User: A phenylalanine on an exposed strand, beside a helix, marks the site on my target, the putative 8-oxo-dGTP diphosphatase YtkD from Bacteroidota.

Target: MVTVELIPEGIRPLNISYVVIAARYKGGWLFVKHRRRGGWEMPAGHPGPGENTVEAAVRELMEETGAVSFIMEPVAFYSVDTGTGKQYGRLFFADVELTGPHSDTDEVEEVRIYRRLPRKLSLREVMSFLYRVAKRHAM

Starting minibinder: SRFATLARLMEDERDKLGIVRYDFWMDENGNVHGVATDKDGRTRMEAVINEDLVITVRLNKRPPQ

How do they fit together?

Model: Every structure and outcome here is a computed prediction, with no binding measurement behind it. That phenylalanine is the target's Phe70. The binder's first strand pairs with its strand, making backbone hydrogen bonds from Tyr22, Phe24 and Met26 to the target's Met72, Phe70 and Val68, respectively. The binder's first helix lies alongside, setting Phe3 and Ala7 against hydrophobic surface, while its Arg8 and Glu11 form salt bridges with the target's Glu55 and Arg90. This design begins as the current lead.

User: What does A4I do, in the binder's first helix?

Model: Predicted binding is about the same. Ala4 only grazes the target's Glu55, Val58 and Arg59, whereas the larger isoleucine rests against Glu55 and Arg59. However, the binder's Glu11 loses its salt bridge to the target's Arg90, which may cancel any gain. The mutation is not kept.

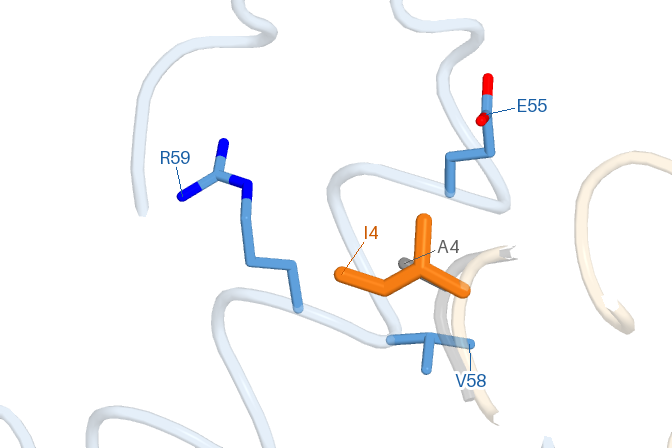
A4I near the target's Glu55, Val58 and Arg59, with the old side chain gray, the new one orange and target residues blue. Only one of the repeated predictions is pictured each time, with dashes for its possible hydrogen bonds; the text counts only contacts that most of the models share.

User: And F3V, next door?

Model: That design is predicted to bind far worse. Phe3 covers a hydrophobic patch formed by the target's Met62, Val68 and Phe70. With valine there is no reliable placement of the binder, so its contacts are unknown, but a short, branched side chain probably cannot span that patch. Phe3 stays.

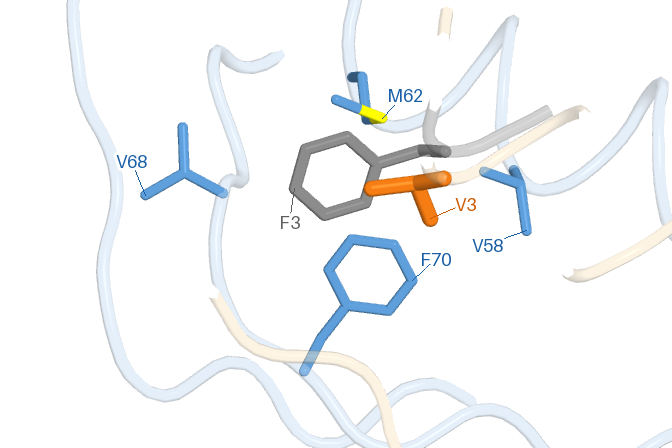
F3V with the target's Val58, Met62, Val68 and Phe70.

User: What about S1L, at the binder's N-terminus?

Model: Predicted binding is weaker, so the current lead stands. Ser1 just brushes the target's Met62. Leucine might seem a natural partner for methionine, but the modelled complex becomes uncertain and offers no contacts to explain the loss.

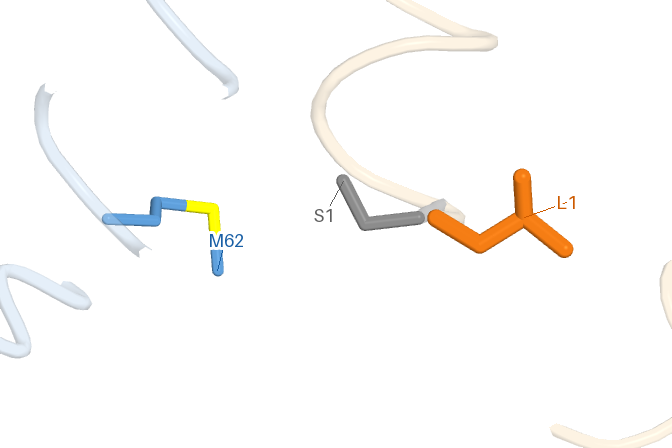
S1L beside the target's Met62.

User: How does N50D fare, in the third strand?

Model: It leaves predicted binding essentially unchanged and is dropped. Neither asparagine nor aspartate makes lasting contact with the target, so the new charge is presumably too remote to matter.

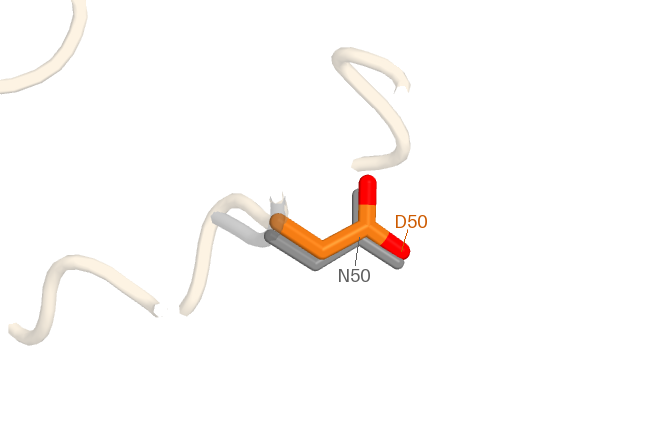
N50D, with no target residue close enough to be drawn.

User: What happens with F3M?

Model: The design is predicted to bind about as well as the current lead. Methionine lies against the target's Met62, Val68 and Phe70, just as phenylalanine does. Set beside the valine result, this suggests that hydrophobic reach is needed here and a ring is optional. With no gain, the mutation is not carried forward.

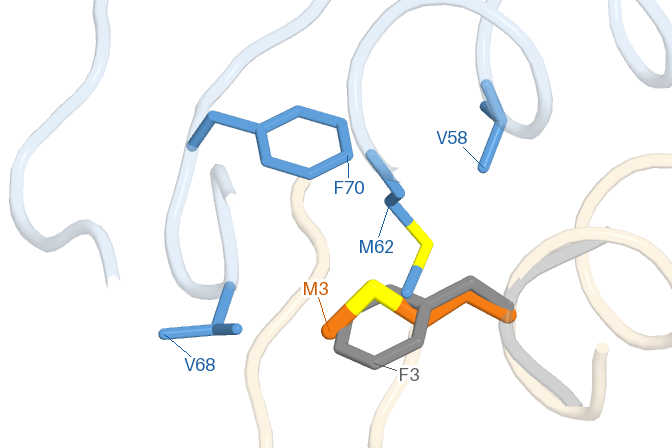
F3M among the target's Val58, Met62, Val68 and Phe70.

User: And W25Q, in the first strand?

Model: Predicted binding hardly shifts. Trp25 leans on the target's Ser69, and glutamine does likewise. A small polar neighbor probably offers the large indole ring little that glutamine cannot also use. The current lead keeps Trp25.

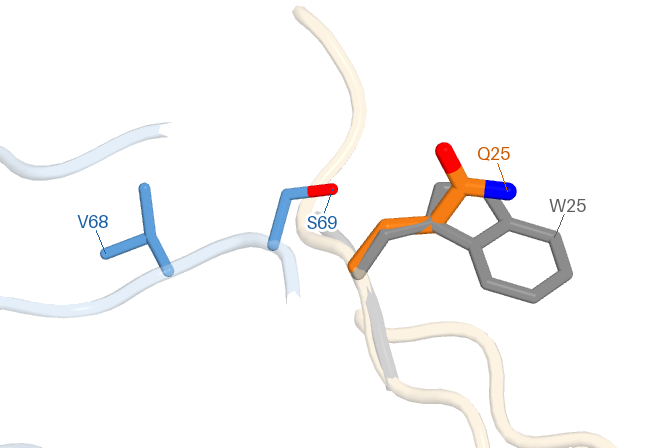
W25Q near the target's Val68 and Ser69.

User: What does D23K do on that same strand?

Model: Predicted binding is much stronger, and this design becomes the current lead. Both aspartate and lysine sit against the target's Ile71, and the binder's Met26 even loses its backbone hydrogen bond to the target's Val68, so direct contacts don't explain the gain. Charge may: the target has Glu73 and Glu97 in this region, which should suit a positive side chain better than a negative one, although Lys23 forms no salt bridge.

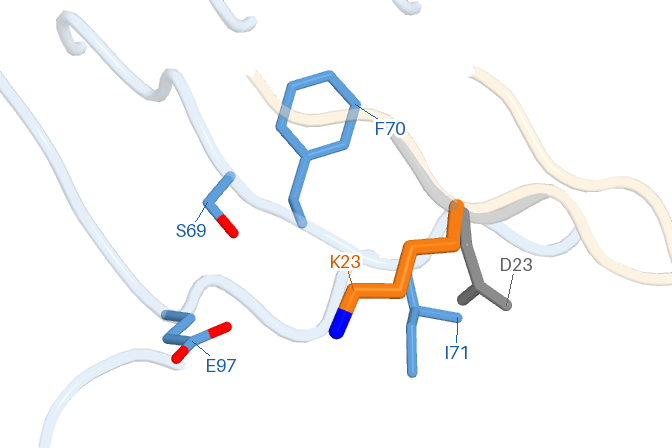
D23K with the target's Ser69, Phe70, Ile71 and Glu97.

User: How about E11L/F24W, changing helix and strand together?

Model: The pair is predicted to bind far worse and is discarded. In the current lead, Glu11 touches the target's Asn52 and Val54, while Phe24 nestles against the target's Val58 and Phe70. The mutated binder has no dependable modelled position. Tryptophan may be too bulky, or leucine may suit its partly polar surroundings poorly, but this design cannot separate the two.

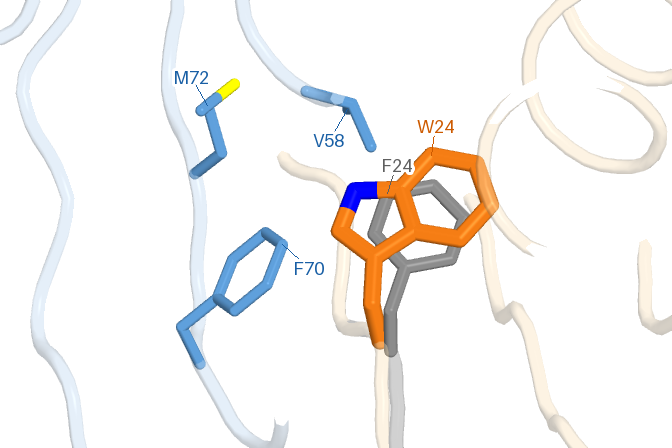
F24W with the target's Val58, Phe70 and Met72.

User: And F24Y alone?

Model: Predicted binding is much weaker, so Phe24 remains. Tyrosine adds only a hydroxyl to the ring that meets the target's Val58 and Phe70, yet the complex can no longer be modelled with confidence. A likely reason is that this hydrophobic spot has neither room nor a hydrogen-bond partner for a polar tip.

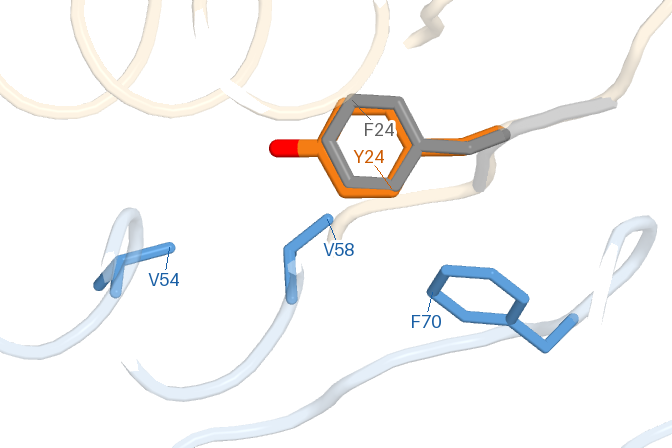
F24Y beside the target's Val54, Val58 and Phe70.

User: What comes of D12N/T43V, in the first helix and a loop?

Model: This design is predicted to bind better, and both mutations join Lys23 in the current lead. Binder position 12 skims the target's Asn52 before and after, and position 43 has no consistent target contact either way. A salt bridge that the previous lead makes from its Asp15 to the target's Arg12 is lost. The contacts therefore leave the gain unexplained. Shedding a negative charge near an acidic surface could help, but neither mutation can take the credit alone.

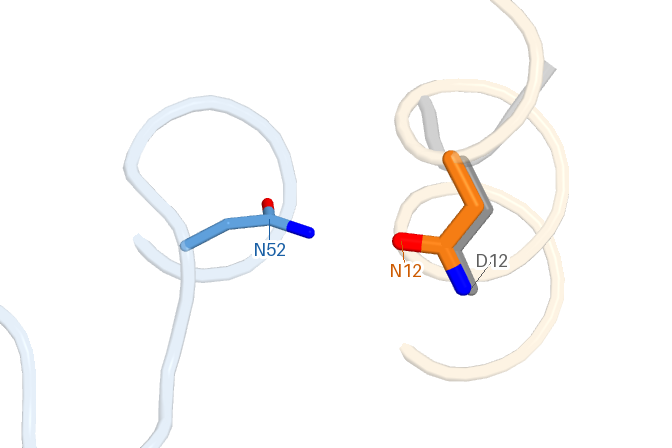
D12N next to the target's Asn52.

User: What about S1P/R8K?

Model: Weaker binding is predicted, and neither mutation is kept. Proline gives up the faint touch between Ser1 and the target's Met62. Lysine preserves what Arg8 does, hydrogen bonding to the backbone of the target's Gly50 and lying against Glu55 in a salt bridge. The contacts change too little to show which mutation is responsible.

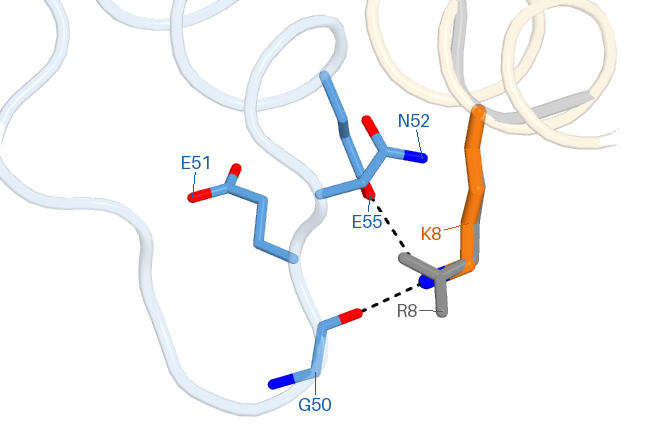
R8K with the target's Gly50, Glu51, Asn52 and Glu55.

User: How does F3Y turn out?

Model: Predicted binding is stronger, making this the current lead. Tyrosine retains the ring's contacts with the target's Met62, Val68 and Phe70 and adds a hydrogen bond to the Val68 backbone. The binder's Asp15 also regains its salt bridge with the target's Arg12. The hydroxyl plausibly pays off here because it finds a partner while the ring still covers the patch.

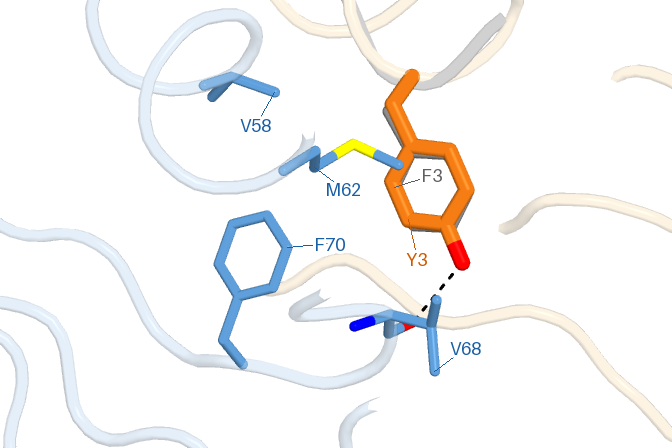
F3Y among the target's Val58, Met62, Val68 and Phe70.

User: And K23I/F24W, side by side in the first strand?

Model: That design is predicted to bind much worse and is set aside. Ile23 still meets the target's Ile71, and Trp24 keeps the contacts with the target's Val58 and Phe70, including the backbone hydrogen bond. Elsewhere, the binder's Ala7 comes off the target's Val58, and its Asp15 loses the bridge to Arg12. The larger ring may nudge the helix away, and removing lysine's charge may also cost something. Both designs containing Trp24 fare badly, though neither isolates it.

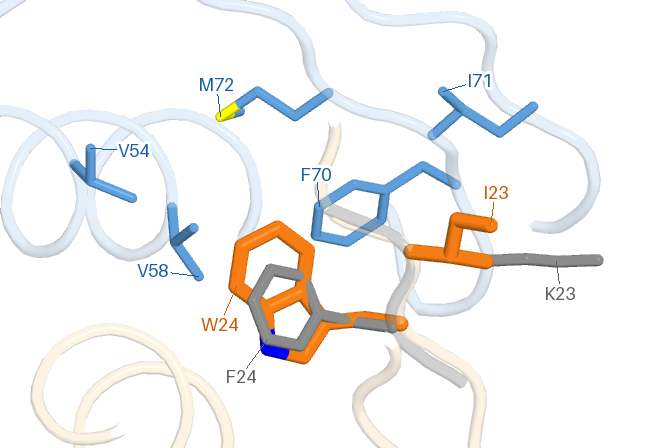
K23I/F24W with the target's Val54, Val58, Phe70, Ile71 and Met72.

User: What does S1N do?

Model: It strengthens predicted binding, so Asn1 enters the current lead. By this stage Ser1 has no persistent contact with the target, while asparagine lightly touches the target's Arg59 and Met62. A somewhat longer polar side chain may suit this exposed edge better than leucine does, but such faint contacts are a thin explanation.

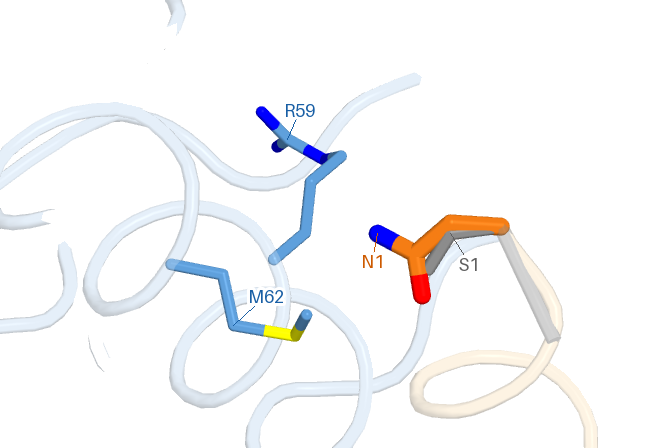
S1N near the target's Arg59 and Met62.

User: What about F24Y on this current lead?

Model: Again, predicted binding is far weaker, and the mutation is rejected. This time the complex is interpretable: like phenylalanine, Tyr24 rests on the target's Val58 and Phe70 and keeps the backbone hydrogen bond to Phe70. The contacts reveal no loss, which fits the idea that burying an unpartnered hydroxyl is itself the cost.

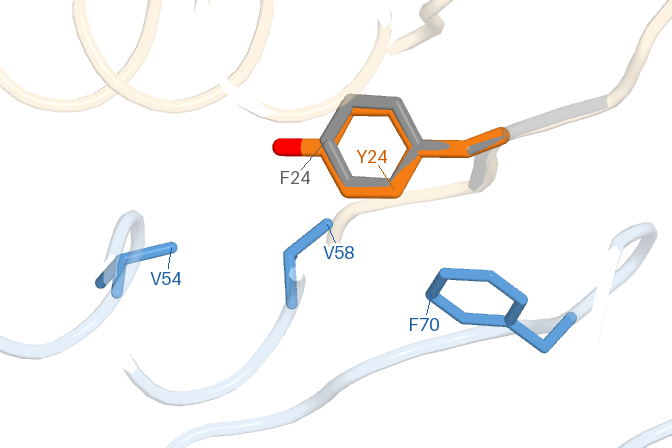
F24Y with the target's Val54, Val58 and Phe70.

User: And A4L/F24Y?

Model: The combination is predicted to bind worse than the current lead and is not adopted. Where Ala4 only skims the target's Glu55 and Val58, leucine presses against Val58 and Arg59. Tyr24 keeps phenylalanine's contacts, but the binder's Ala7 parts from the target's Val54 and Val58, and its Glu11 loses the bridge to Arg90. The drop is smaller than with F24Y alone, so leucine may partly compensate, even as it seems to shift the helix.

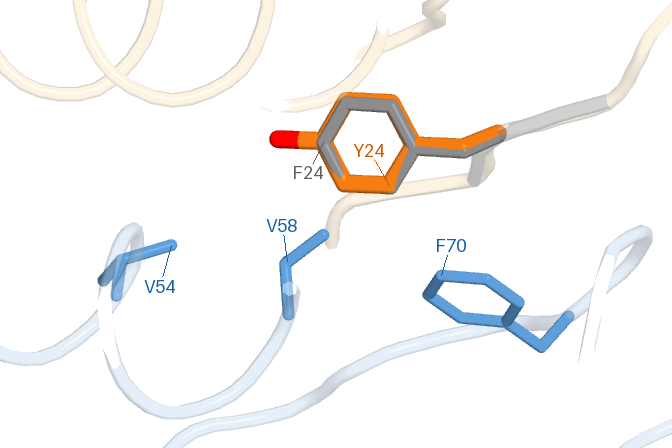
F24Y from the A4L/F24Y design, beside the target's Val54, Val58 and Phe70.

User: Which design is best overall?

Model: The one carrying S1N/F3Y/D12N/D23K/T43V, which is predicted to bind far better than the start, with a confidently modelled interface.

Final sequence: NRYATLARLMENERDKLGIVRYKFWMDENGNVHGVATDKDGRVRMEAVINEDLVITVRLNKRPPQ

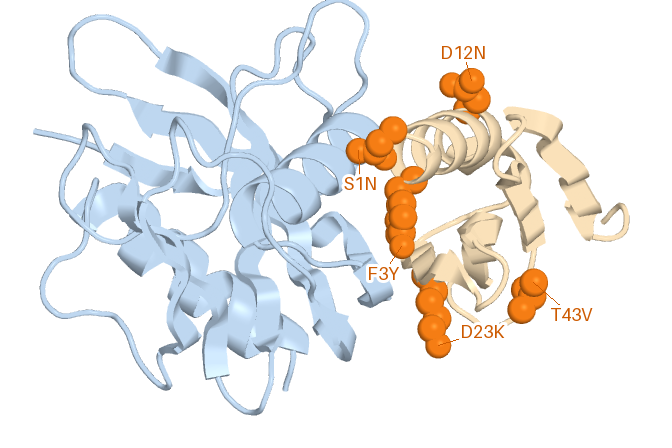
The whole final complex, with the target pale blue, the binder pale orange and side chains that differ from the start as orange spheres.

User: So what does this target want from a binder?

Model: The predictions favor a strand that pairs with the target's backbone through binder Tyr22 and Phe24, beside a helix that covers the hydrophobic surface around the target's Phe70. Binder position 24 does best as phenylalanine. Position 3 needs a long hydrophobic side chain, with tyrosine preferred, probably for its hydrogen bond to the target's Val68 backbone. Lysine is strongly favored over aspartate at position 23, and asparagine suits position 1. Asn12 and Val43 are supported only as a pair.

Around that core, the binder's small Ala7 fits against the target's Val54 and Val58, while its Arg8, Glu11, Asp15 and Arg21 form salt bridges with the target's Glu55, Arg90, Arg12 and Glu73, respectively, though no design tests these singly. Binder positions 4, 25 and 50 tolerate the single mutations tried. The predictions argue against valine at position 3, leucine at position 1 and, above all, tyrosine or probably tryptophan at position 24.